# Refining a nanobody against a putative helix-turn-helix domain protein

Target, a putative helix-turn-helix domain protein: MDMNNISPQSKRIRELRIELQLSQEDFAERLKLKRNTISLIENGKRNASNRTLKDICDAWSVSYDWLANGIGNMFCAKDTDKEFAQLIGKLSKTENELERELILKMFKLNKKYLALFNNMLDSLLEIEE

Starting nanobody, numbered sequentially along its chain: QVQLQESGGGLVQPGGSLRLSCAASGSISSFNSMGWYRQDPGKGRELVALIRSGEYPYYAGSVKGRFTISRDNAKNTVYLEMSSLKPEDTAVYYCNAFRWPDDDSYEQFWGQGTQVTVSS

Predicted complex (target, then binder):
């Protein structure tokens, strides 16, 4: 058995830990695992479970696609960026003419007036129906 | 041998702002990542922010939304813009640069640190 043929996923887990400047013990403690479990995973002697991969991603905002498959960036974009992208996708399909017009106007606003508009929206959202 | 030199630390009131700079003696484009760490007396170093070449920055939860890391390859400098500073942010801040020459080895470099003190 060739112990030098460690899987790319195990190497990415080690890369993440080293770049975070965490010992195997500190990394394991954050995940509520034993140090030896992290050592076995990094050495390729144990596969990280899907739960362990998700816990790593949650702990340090790591992209699951990168961690599991090596696709994309190590760290995720902000959660608000995901929510914004989903909203934009939903709005691009809207047939509500008013909603579409508001979006177009928002992108045309001068930057200083965007702040005023946001404050106005905050005030309206605080008002009871 | 790459040397890192921090500047921009100091005393600031709560709610204030500071900009830390980390100038490298060589090209920073050769590093996979650069970052800022901080250390309270008697504790280990805590990662504050990390920026990898061509990737989104990572921020510790305690500083998200208040700190921004950036790099200027032309000036071989990494910055940490700190805003809405709190007494809890008081620490020595260290710049770190990191590269993987191959899959199994790495090199890292540390600055000497710069003191940030947030107090009324």
């Amino acid at each position: 058995m060739d112990m030098n043929n460690i899987s790319p996923q195990s190497k990415r887990i080690r890369e993440l830990r080293i770049e975070l400047q965490l010992s195997q013990e500190d990394f394991a403690e954050r995940l509520k695992l034993k140090r030896n479990t992290i050592s076995l995973i990094e050495n390729g002697k144990r596969n990280a479970s899907n739960r362990t991969l998700k816990d790593i991603c949650d702990a340090w905002s790591v992209s699951y696609d990168w961690l599991a498959n090596g696709i994309g960036n190590m760290f995720c974009a902000k959660d608000t960026d995901k929510e914004f992208a989903q909203l934009i996708g939903k709005l691009s399909k809207t047939e509500n003419e008013l909603e579409r017009e508001l979006i177009l106007k928002m992108f045309k606003l001068n930057k200083k007036y965007l702040a005023l508009f946001n404050n106005m929206l905050d005030s309206l959202l605080e008002i009871e129906e | 041998q790459v040397q890192l030199q921090e500047s921009g630390g100091g005393l600031v009131q709560p709610g204030g702002s500071l900009r830390l700079s980390c100038a490298a003696s060589g090209s920073i484009s050769s590093f996979n990542s650069m970052g800022w760490y901080r250390q309270d007396p008697g504790k280990g170093r805590e990662l504050v922010a990390l920026i990898r070449s061509g990737e989104y920055p990572y921020y510790a939860g305690s500083v998200k939304g208040r700190f921004t890391i950036s790099r200027d390859n032309a000036k071989n400098t990494v910055y940490l813009e700190m805003s809405s500073l709190k007494p809890e942010d008081t620490a020595v801040y260290y710049c770190n640069a990191f590269r993987w020459p191959d899959d199994d080895s790495y090199e890292q470099f540390w600055g000497q640190g710069t003191q940030v003190t947030v107090s009324s």

Every structure and binding outcome here is a computer prediction, not a measurement.

## 1. Position 52

Q: The binder's Arg52, in CDR2, forms salt bridges with target Glu15 and Glu19 and touches Met74 and Phe75. After mutating arginine 52 to isoleucine, how does predicted binding compare with the starting design, our first baseline?

A: It is worse, and no reliable pose emerges. Isoleucine cannot pair with the glutamates, which probably matters.

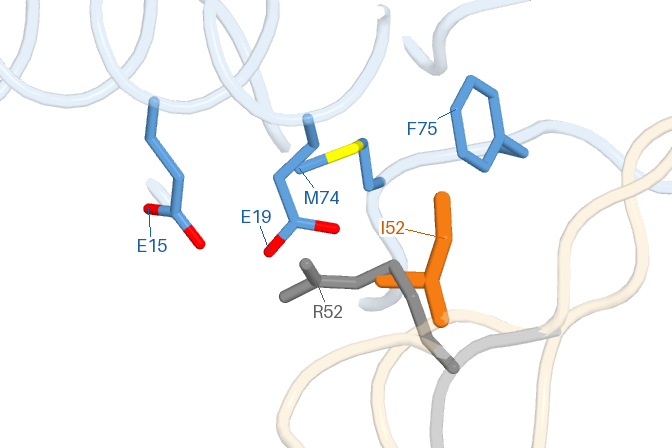
Arginine 52 to isoleucine near Glu15, Glu19, Met74 and Phe75, with the old side chain gray, the new orange and target residues blue. Each close-up shows one of several predicted models, with close polar atoms joined by dashes; the text goes by what most predictions agree on, which may be fewer bonds.

## 2. Position 50

Q: Binder Leu50, also in CDR2, rests against target Phe75. Could you say whether leucine 50 to phenylalanine is predicted to be favourable?

A: No, it is unfavourable on this baseline. The placement is too uncertain for contacts to explain why.

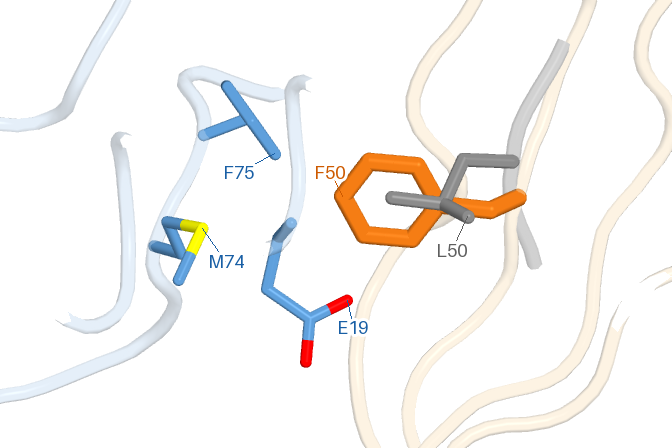
Leucine 50 to phenylalanine near target Glu19, Met74 and Phe75.

## 3. Position 50

Q: At that same contact with target Phe75, does leucine 50 to tyrosine improve predicted binding?

A: No, it worsens it, again without a dependable pose. A hydroxyl may be awkward beside this greasy target residue.

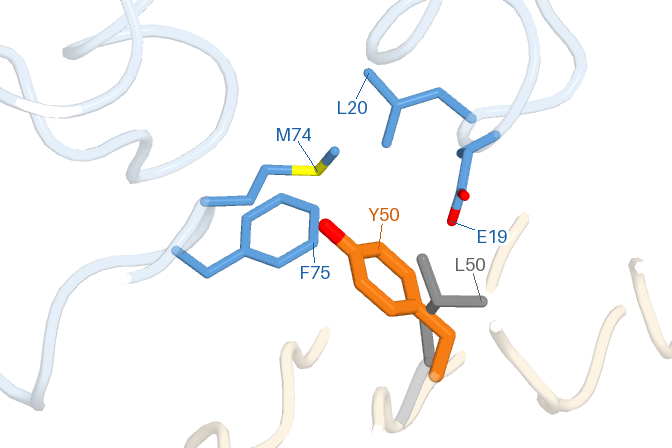
Leucine 50 to tyrosine near target Glu19, Leu20, Met74 and Phe75.

## 4. Position 58

Q: Binder Tyr58, in CDR2, lies against target Trp60 and Phe75. True or false: tyrosine 58 to arginine loosens predicted binding.

A: True, and the pose becomes uncertain. A flexible, charged side chain probably suits this aromatic patch less well than a ring.

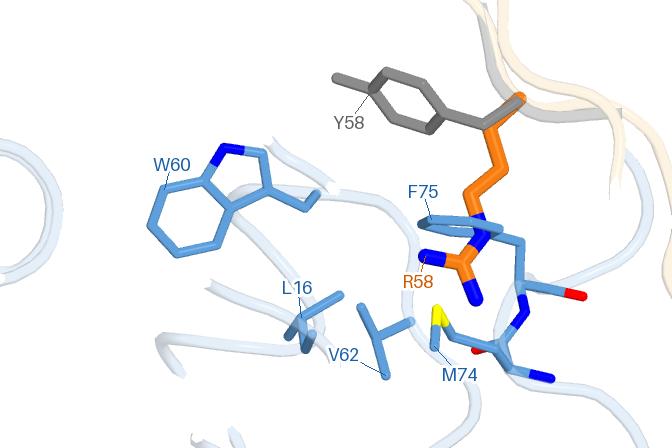
Tyrosine 58 to arginine near target Trp60, Met74 and Phe75.

## 5. Position 106

Q: Binder Tyr106, in CDR3, covers target Ile18. How does tyrosine 106 to valine compare with the baseline?

A: It is predicted to bind worse, with no clear docking position. Valine is hydrophobic but may be too short to reach Ile18.

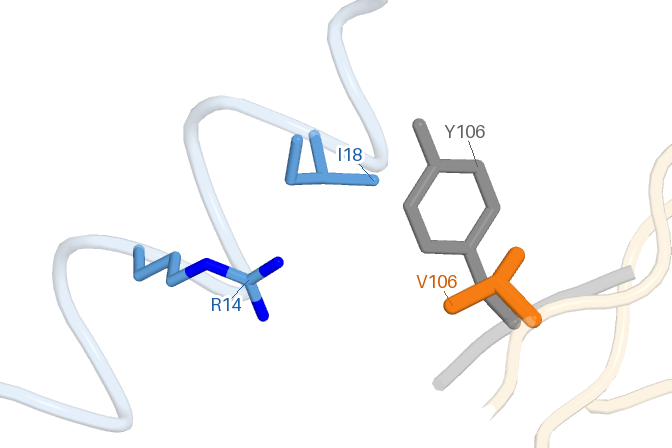
Tyrosine 106 to valine near target Arg14 and Ile18.

## 6. Position 108

Q: Binder Gln108, in CDR3, hydrogen-bonds to target Gln21. Is glutamine 108 to serine a favourable mutation?

A: Yes, predicted binding improves greatly, making this the baseline. Serine keeps the bond, and its smaller size may let the proteins settle together differently. Binder Ser33 now also presses on target Glu19, and binder Tyr37 shifts its hydrogen bond from the backbone of Glu19 to that of Leu20. Binder Leu47 leaves target Leu20, and binder Asp103 loses its salt bridge to target Lys11.

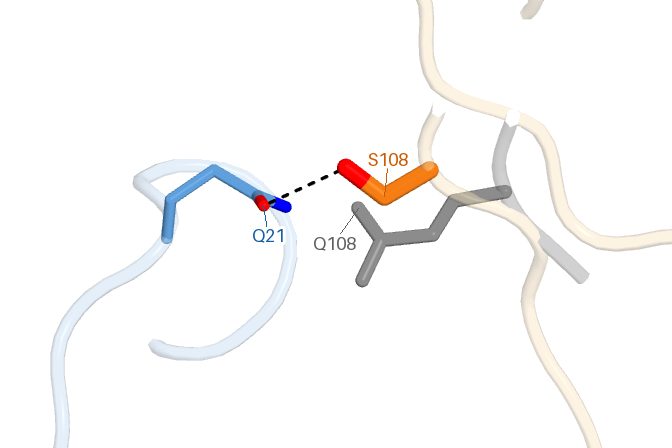
Glutamine 108 to serine beside target Gln21.

## 7. Position 108

Q: Binder Ser108 now supplies the bond to target Gln21. Does serine 108 to aspartate raise predicted binding?

A: No, it falls sharply, leaving no trustworthy pose. Aspartate is also small, so its charge or inability to donate a hydrogen bond may be responsible.

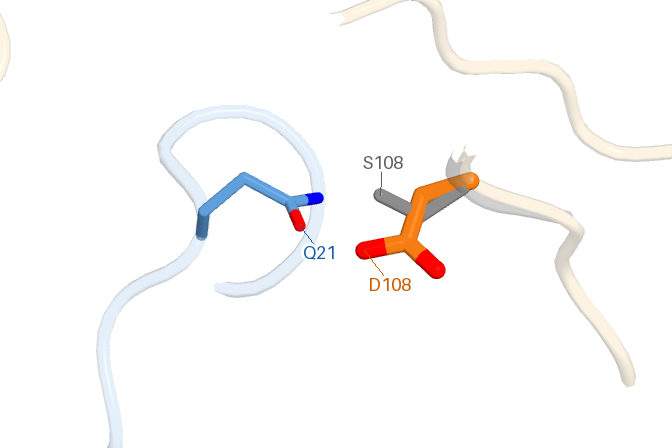
Serine 108 to aspartate beside target Gln21.

## 8. Position 33

Q: Binder Ser33, in CDR1, sits against target Glu19 and hydrogen-bonds to it. True or false: the serine 33 to histidine variant is expected to bind less tightly.

A: True, by a wide margin, and its placement is unresolved. The ring probably crowds a glutamate already surrounded by binder side chains.

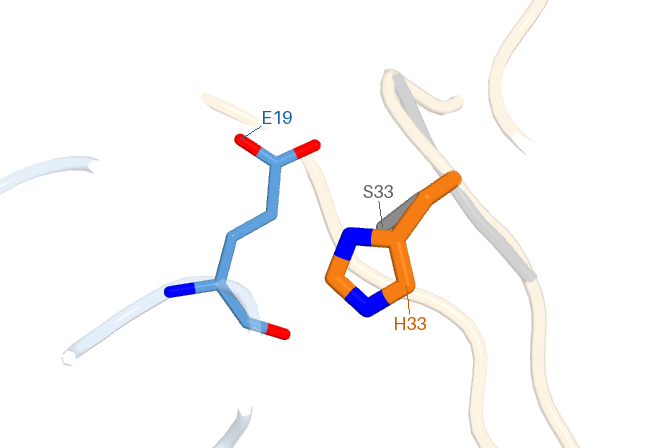
Serine 33 to histidine beside target Glu19.

## 9. Positions 96 and 98

Q: In the binder's CDR3, Asn96 touches target Gln21, while Phe98 touches Ile18 and Glu19. How does asparagine 96 to lysine with phenylalanine 98 to tyrosine compare?

A: Predicted binding is worse. Lys96 hydrogen-bonds to Gln21, but Tyr98 loses Ile18 and binder Trp100 loses its hydrogen bond to Glu19. Those losses may outweigh the gains, though neither mutation can be blamed individually.

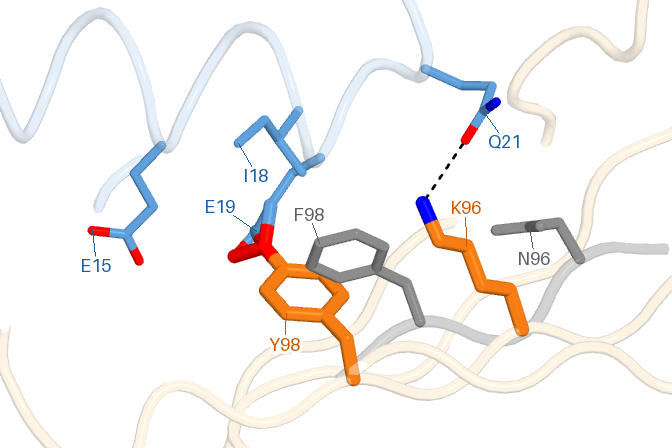
Asparagine 96 to lysine and phenylalanine 98 to tyrosine near target Glu15, Ile18, Glu19 and Gln21.

## 10. Position 50

Q: Binder Leu50 still touches target Phe75. On the Ser108 baseline, would you call leucine 50 to phenylalanine favourable?

A: Yes, it is predicted to bind better and becomes the baseline. The ring spans target Glu19, Leu20 and Phe75, while binder Glu55 and Tyr56 gain hydrogen bonds to the Phe75 backbone. The same mutation hurt in variant 2, so Ser108 apparently allows an arrangement that accommodates the ring.

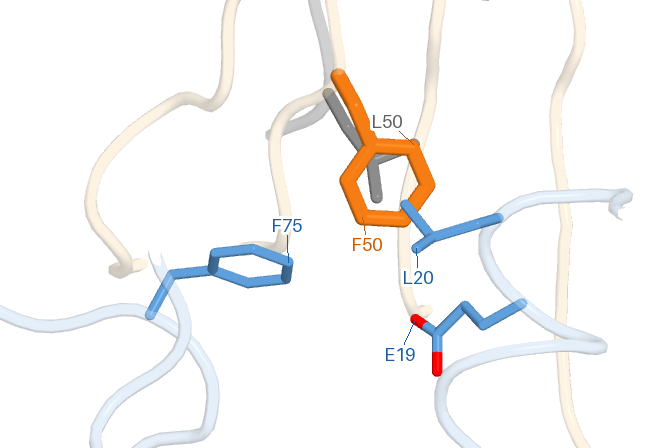
Leucine 50 to phenylalanine near target Glu19, Leu20 and Phe75.

## 11. Position 55

Q: Binder Glu55, in CDR2, touches target Asn73 and Phe75 and hydrogen-bonds to the backbone of Met74 and Phe75. Does glutamate 55 to glutamine help?

A: No, predicted binding stays about the same, and the baseline stands. Glutamine retains the Asn73 contact and the Phe75 bond, although binder Tyr56 loses its hold on Phe75 and Cys76. The charge seems dispensable.

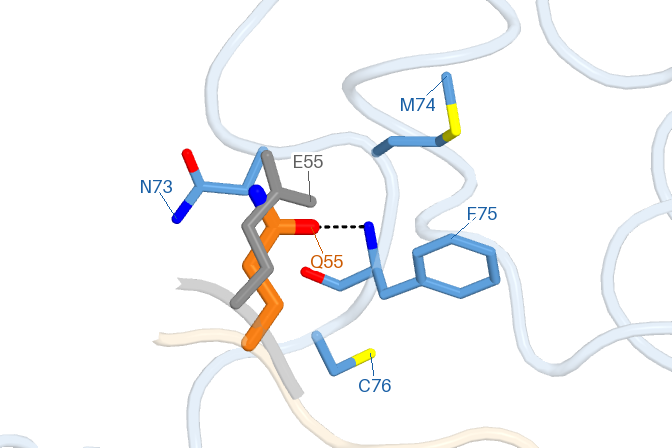
Glutamate 55 to glutamine near target Asn73, Met74, Phe75 and Cys76.

## 12. Positions 52 and 108

Q: Binder Arg52 pairs with target Glu19 and touches Met74 and Phe75, while binder Ser108 bonds to target Gln21. True or false: arginine 52 to lysine with serine 108 to threonine weakens predicted binding.

A: True, severely, and no convincing pose remains. Lysine lacks arginine's broad, flat tip and threonine adds a branch, so either could disturb the fit.

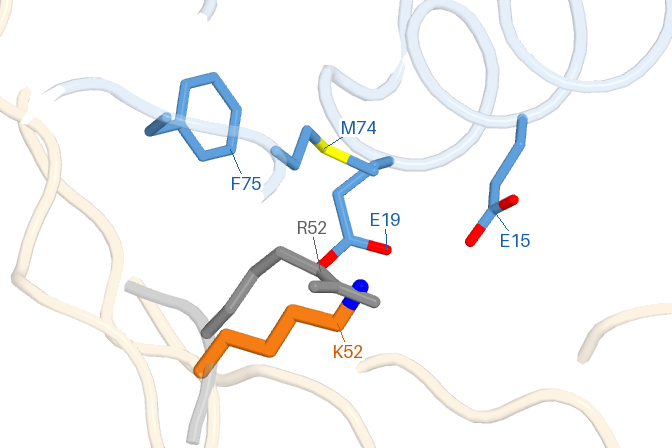
Arginine 52 to lysine near target Glu15, Glu19, Met74 and Phe75.

## 13. Position 58

Q: Binder Tyr58 still meets target Trp60 and Phe75. Where does tyrosine 58 to phenylalanine stand against the baseline?

A: It is predicted to bind far worse, with no settled pose. Only a hydroxyl is removed, and the earlier contacts do not explain such a drop.

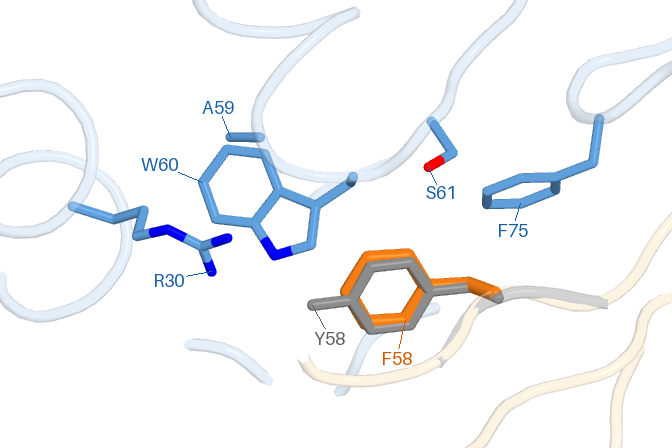
Tyrosine 58 to phenylalanine near target Ala59, Trp60, Ser61 and Phe75.

## 14. Positions 58 and 98

Q: Binder Tyr58 contacts target Trp60 and Phe75, and binder Phe98 contacts target Ile18 and Glu19. Is tyrosine 58 to phenylalanine with phenylalanine 98 to leucine favourable?

A: No, the prediction is strongly unfavourable. Both replacements keep their partners, but binder Glu55 and Tyr56 lose contacts with Phe75, perhaps loosening CDR2. Since Phe58 alone is already damaging, Leu98's effect is unclear.

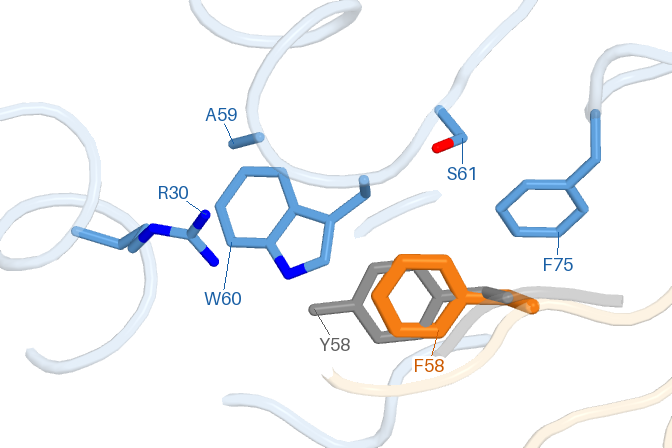
Tyrosine 58 to phenylalanine near target Arg30, Trp60 and Phe75.

## 15. Position 55

Q: Binder Glu55 reaches along target Asn73, Met74 and Phe75. Does glutamate 55 to serine strengthen predicted binding?

A: No, it drops steeply, and the binder cannot be placed with confidence. Because glutamine is tolerated, reach probably matters more than charge.

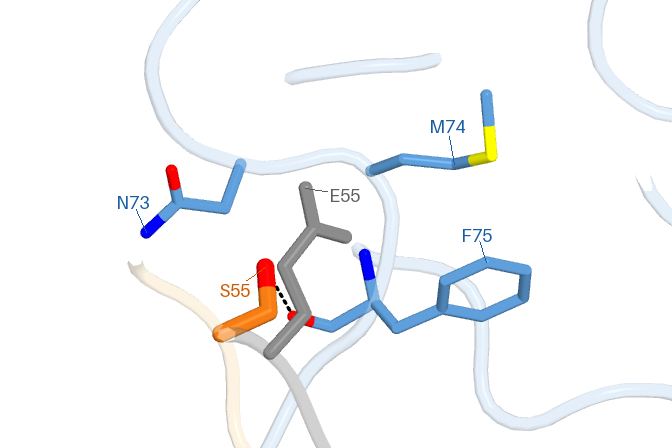
Glutamate 55 to serine near target Asn73, Met74 and Phe75.

## 16. Positions 56 and 58

Q: Binder Tyr56, in CDR2, lies along target Phe75 to Lys78, backbone-bonded to Phe75, and binder Tyr58 touches target Trp60 and Phe75. True or false: tyrosine 56 to methionine with tyrosine 58 to phenylalanine loosens predicted binding.

A: False; it tightens, and this becomes the baseline. Met56 touches Cys76 and Lys78 and bonds backbone to backbone with Cys76, as binder Gly54 now does with Lys78. Phe58 keeps only Trp60. Since Phe58 alone hurts, flexible methionine seems to rescue it by letting the backbones pair differently, though Met56 is untested alone.

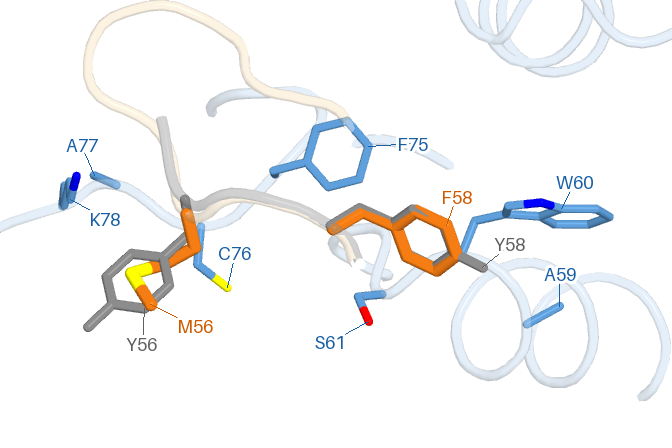
Tyrosine 56 to methionine and tyrosine 58 to phenylalanine near target Trp60, Phe75, Cys76 and Lys78.

## 17. Position 106

Q: Binder Tyr106 still covers target Ile18. How does tyrosine 106 to tryptophan compare with the baseline?

A: Predicted binding is much worse. Tryptophan still touches Ile18, but binder Leu47 loses target Leu20. The larger ring may shift the binder, though the contacts hardly explain so large a loss.

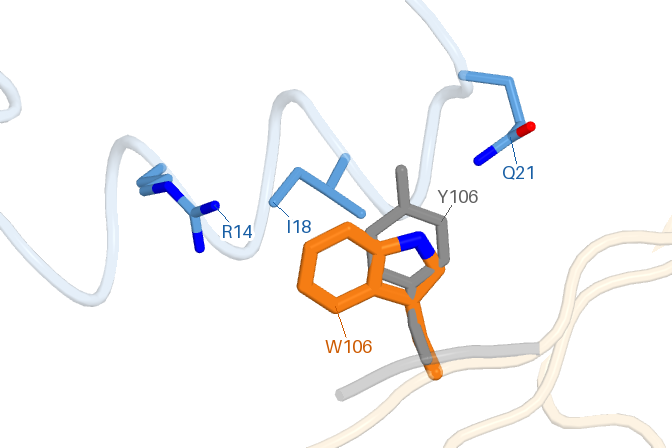
Tyrosine 106 to tryptophan near target Arg14, Ile18 and Gln21.

## What this target wants

The best design is variant 16, carrying Phe50, Met56, Phe58 and Ser108. It is predicted to bind far better than the start, with a moderately confident interface.

Final nanobody: QVQLQESGGGLVQPGGSLRLSCAASGSISSFNSMGWYRQDPGKGRELVAFIRSGEMPFYAGSVKGRFTISRDNAKNTVYLEMSSLKPEDTAVYYCNAFRWPDDDSYESFWGQGTQVTVSS

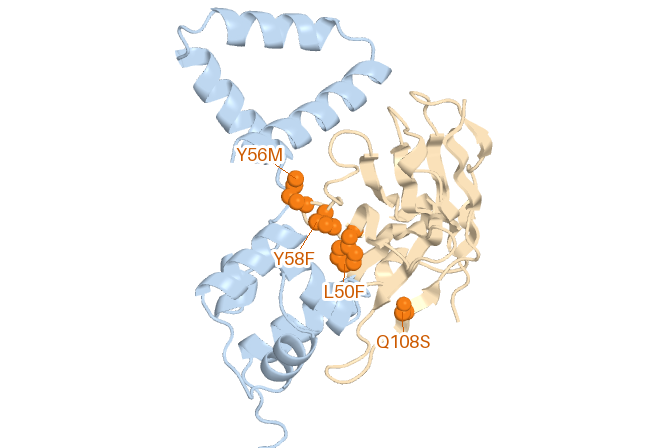
The final complex, with the target pale blue, the binder pale orange and the mutated side chains as orange spheres.

Around the target's helical Ile18 and Glu19, the predictions favor a small Ser33, a charge-pairing Arg52 and aromatic cover from the binder's Phe98, Trp100 and Tyr106. At target Gln21, they favor a small, neutral hydrogen-bonding partner, Ser108.

Along the target's Asn73 to Lys78 loop, they favor a long polar side chain at binder position 55 and backbone pairing through Gly54 and Met56. Two rings depend on context: Phe50, spanning target Leu20 and Phe75, helps once Ser108 is present, and Phe58, on target Trp60, is favored only alongside Met56.

The predictions argue against bulk at binder position 33, negative charge at 108, isoleucine at 52, arginine at 58, shortening 55, and either shrinking or enlarging Tyr106.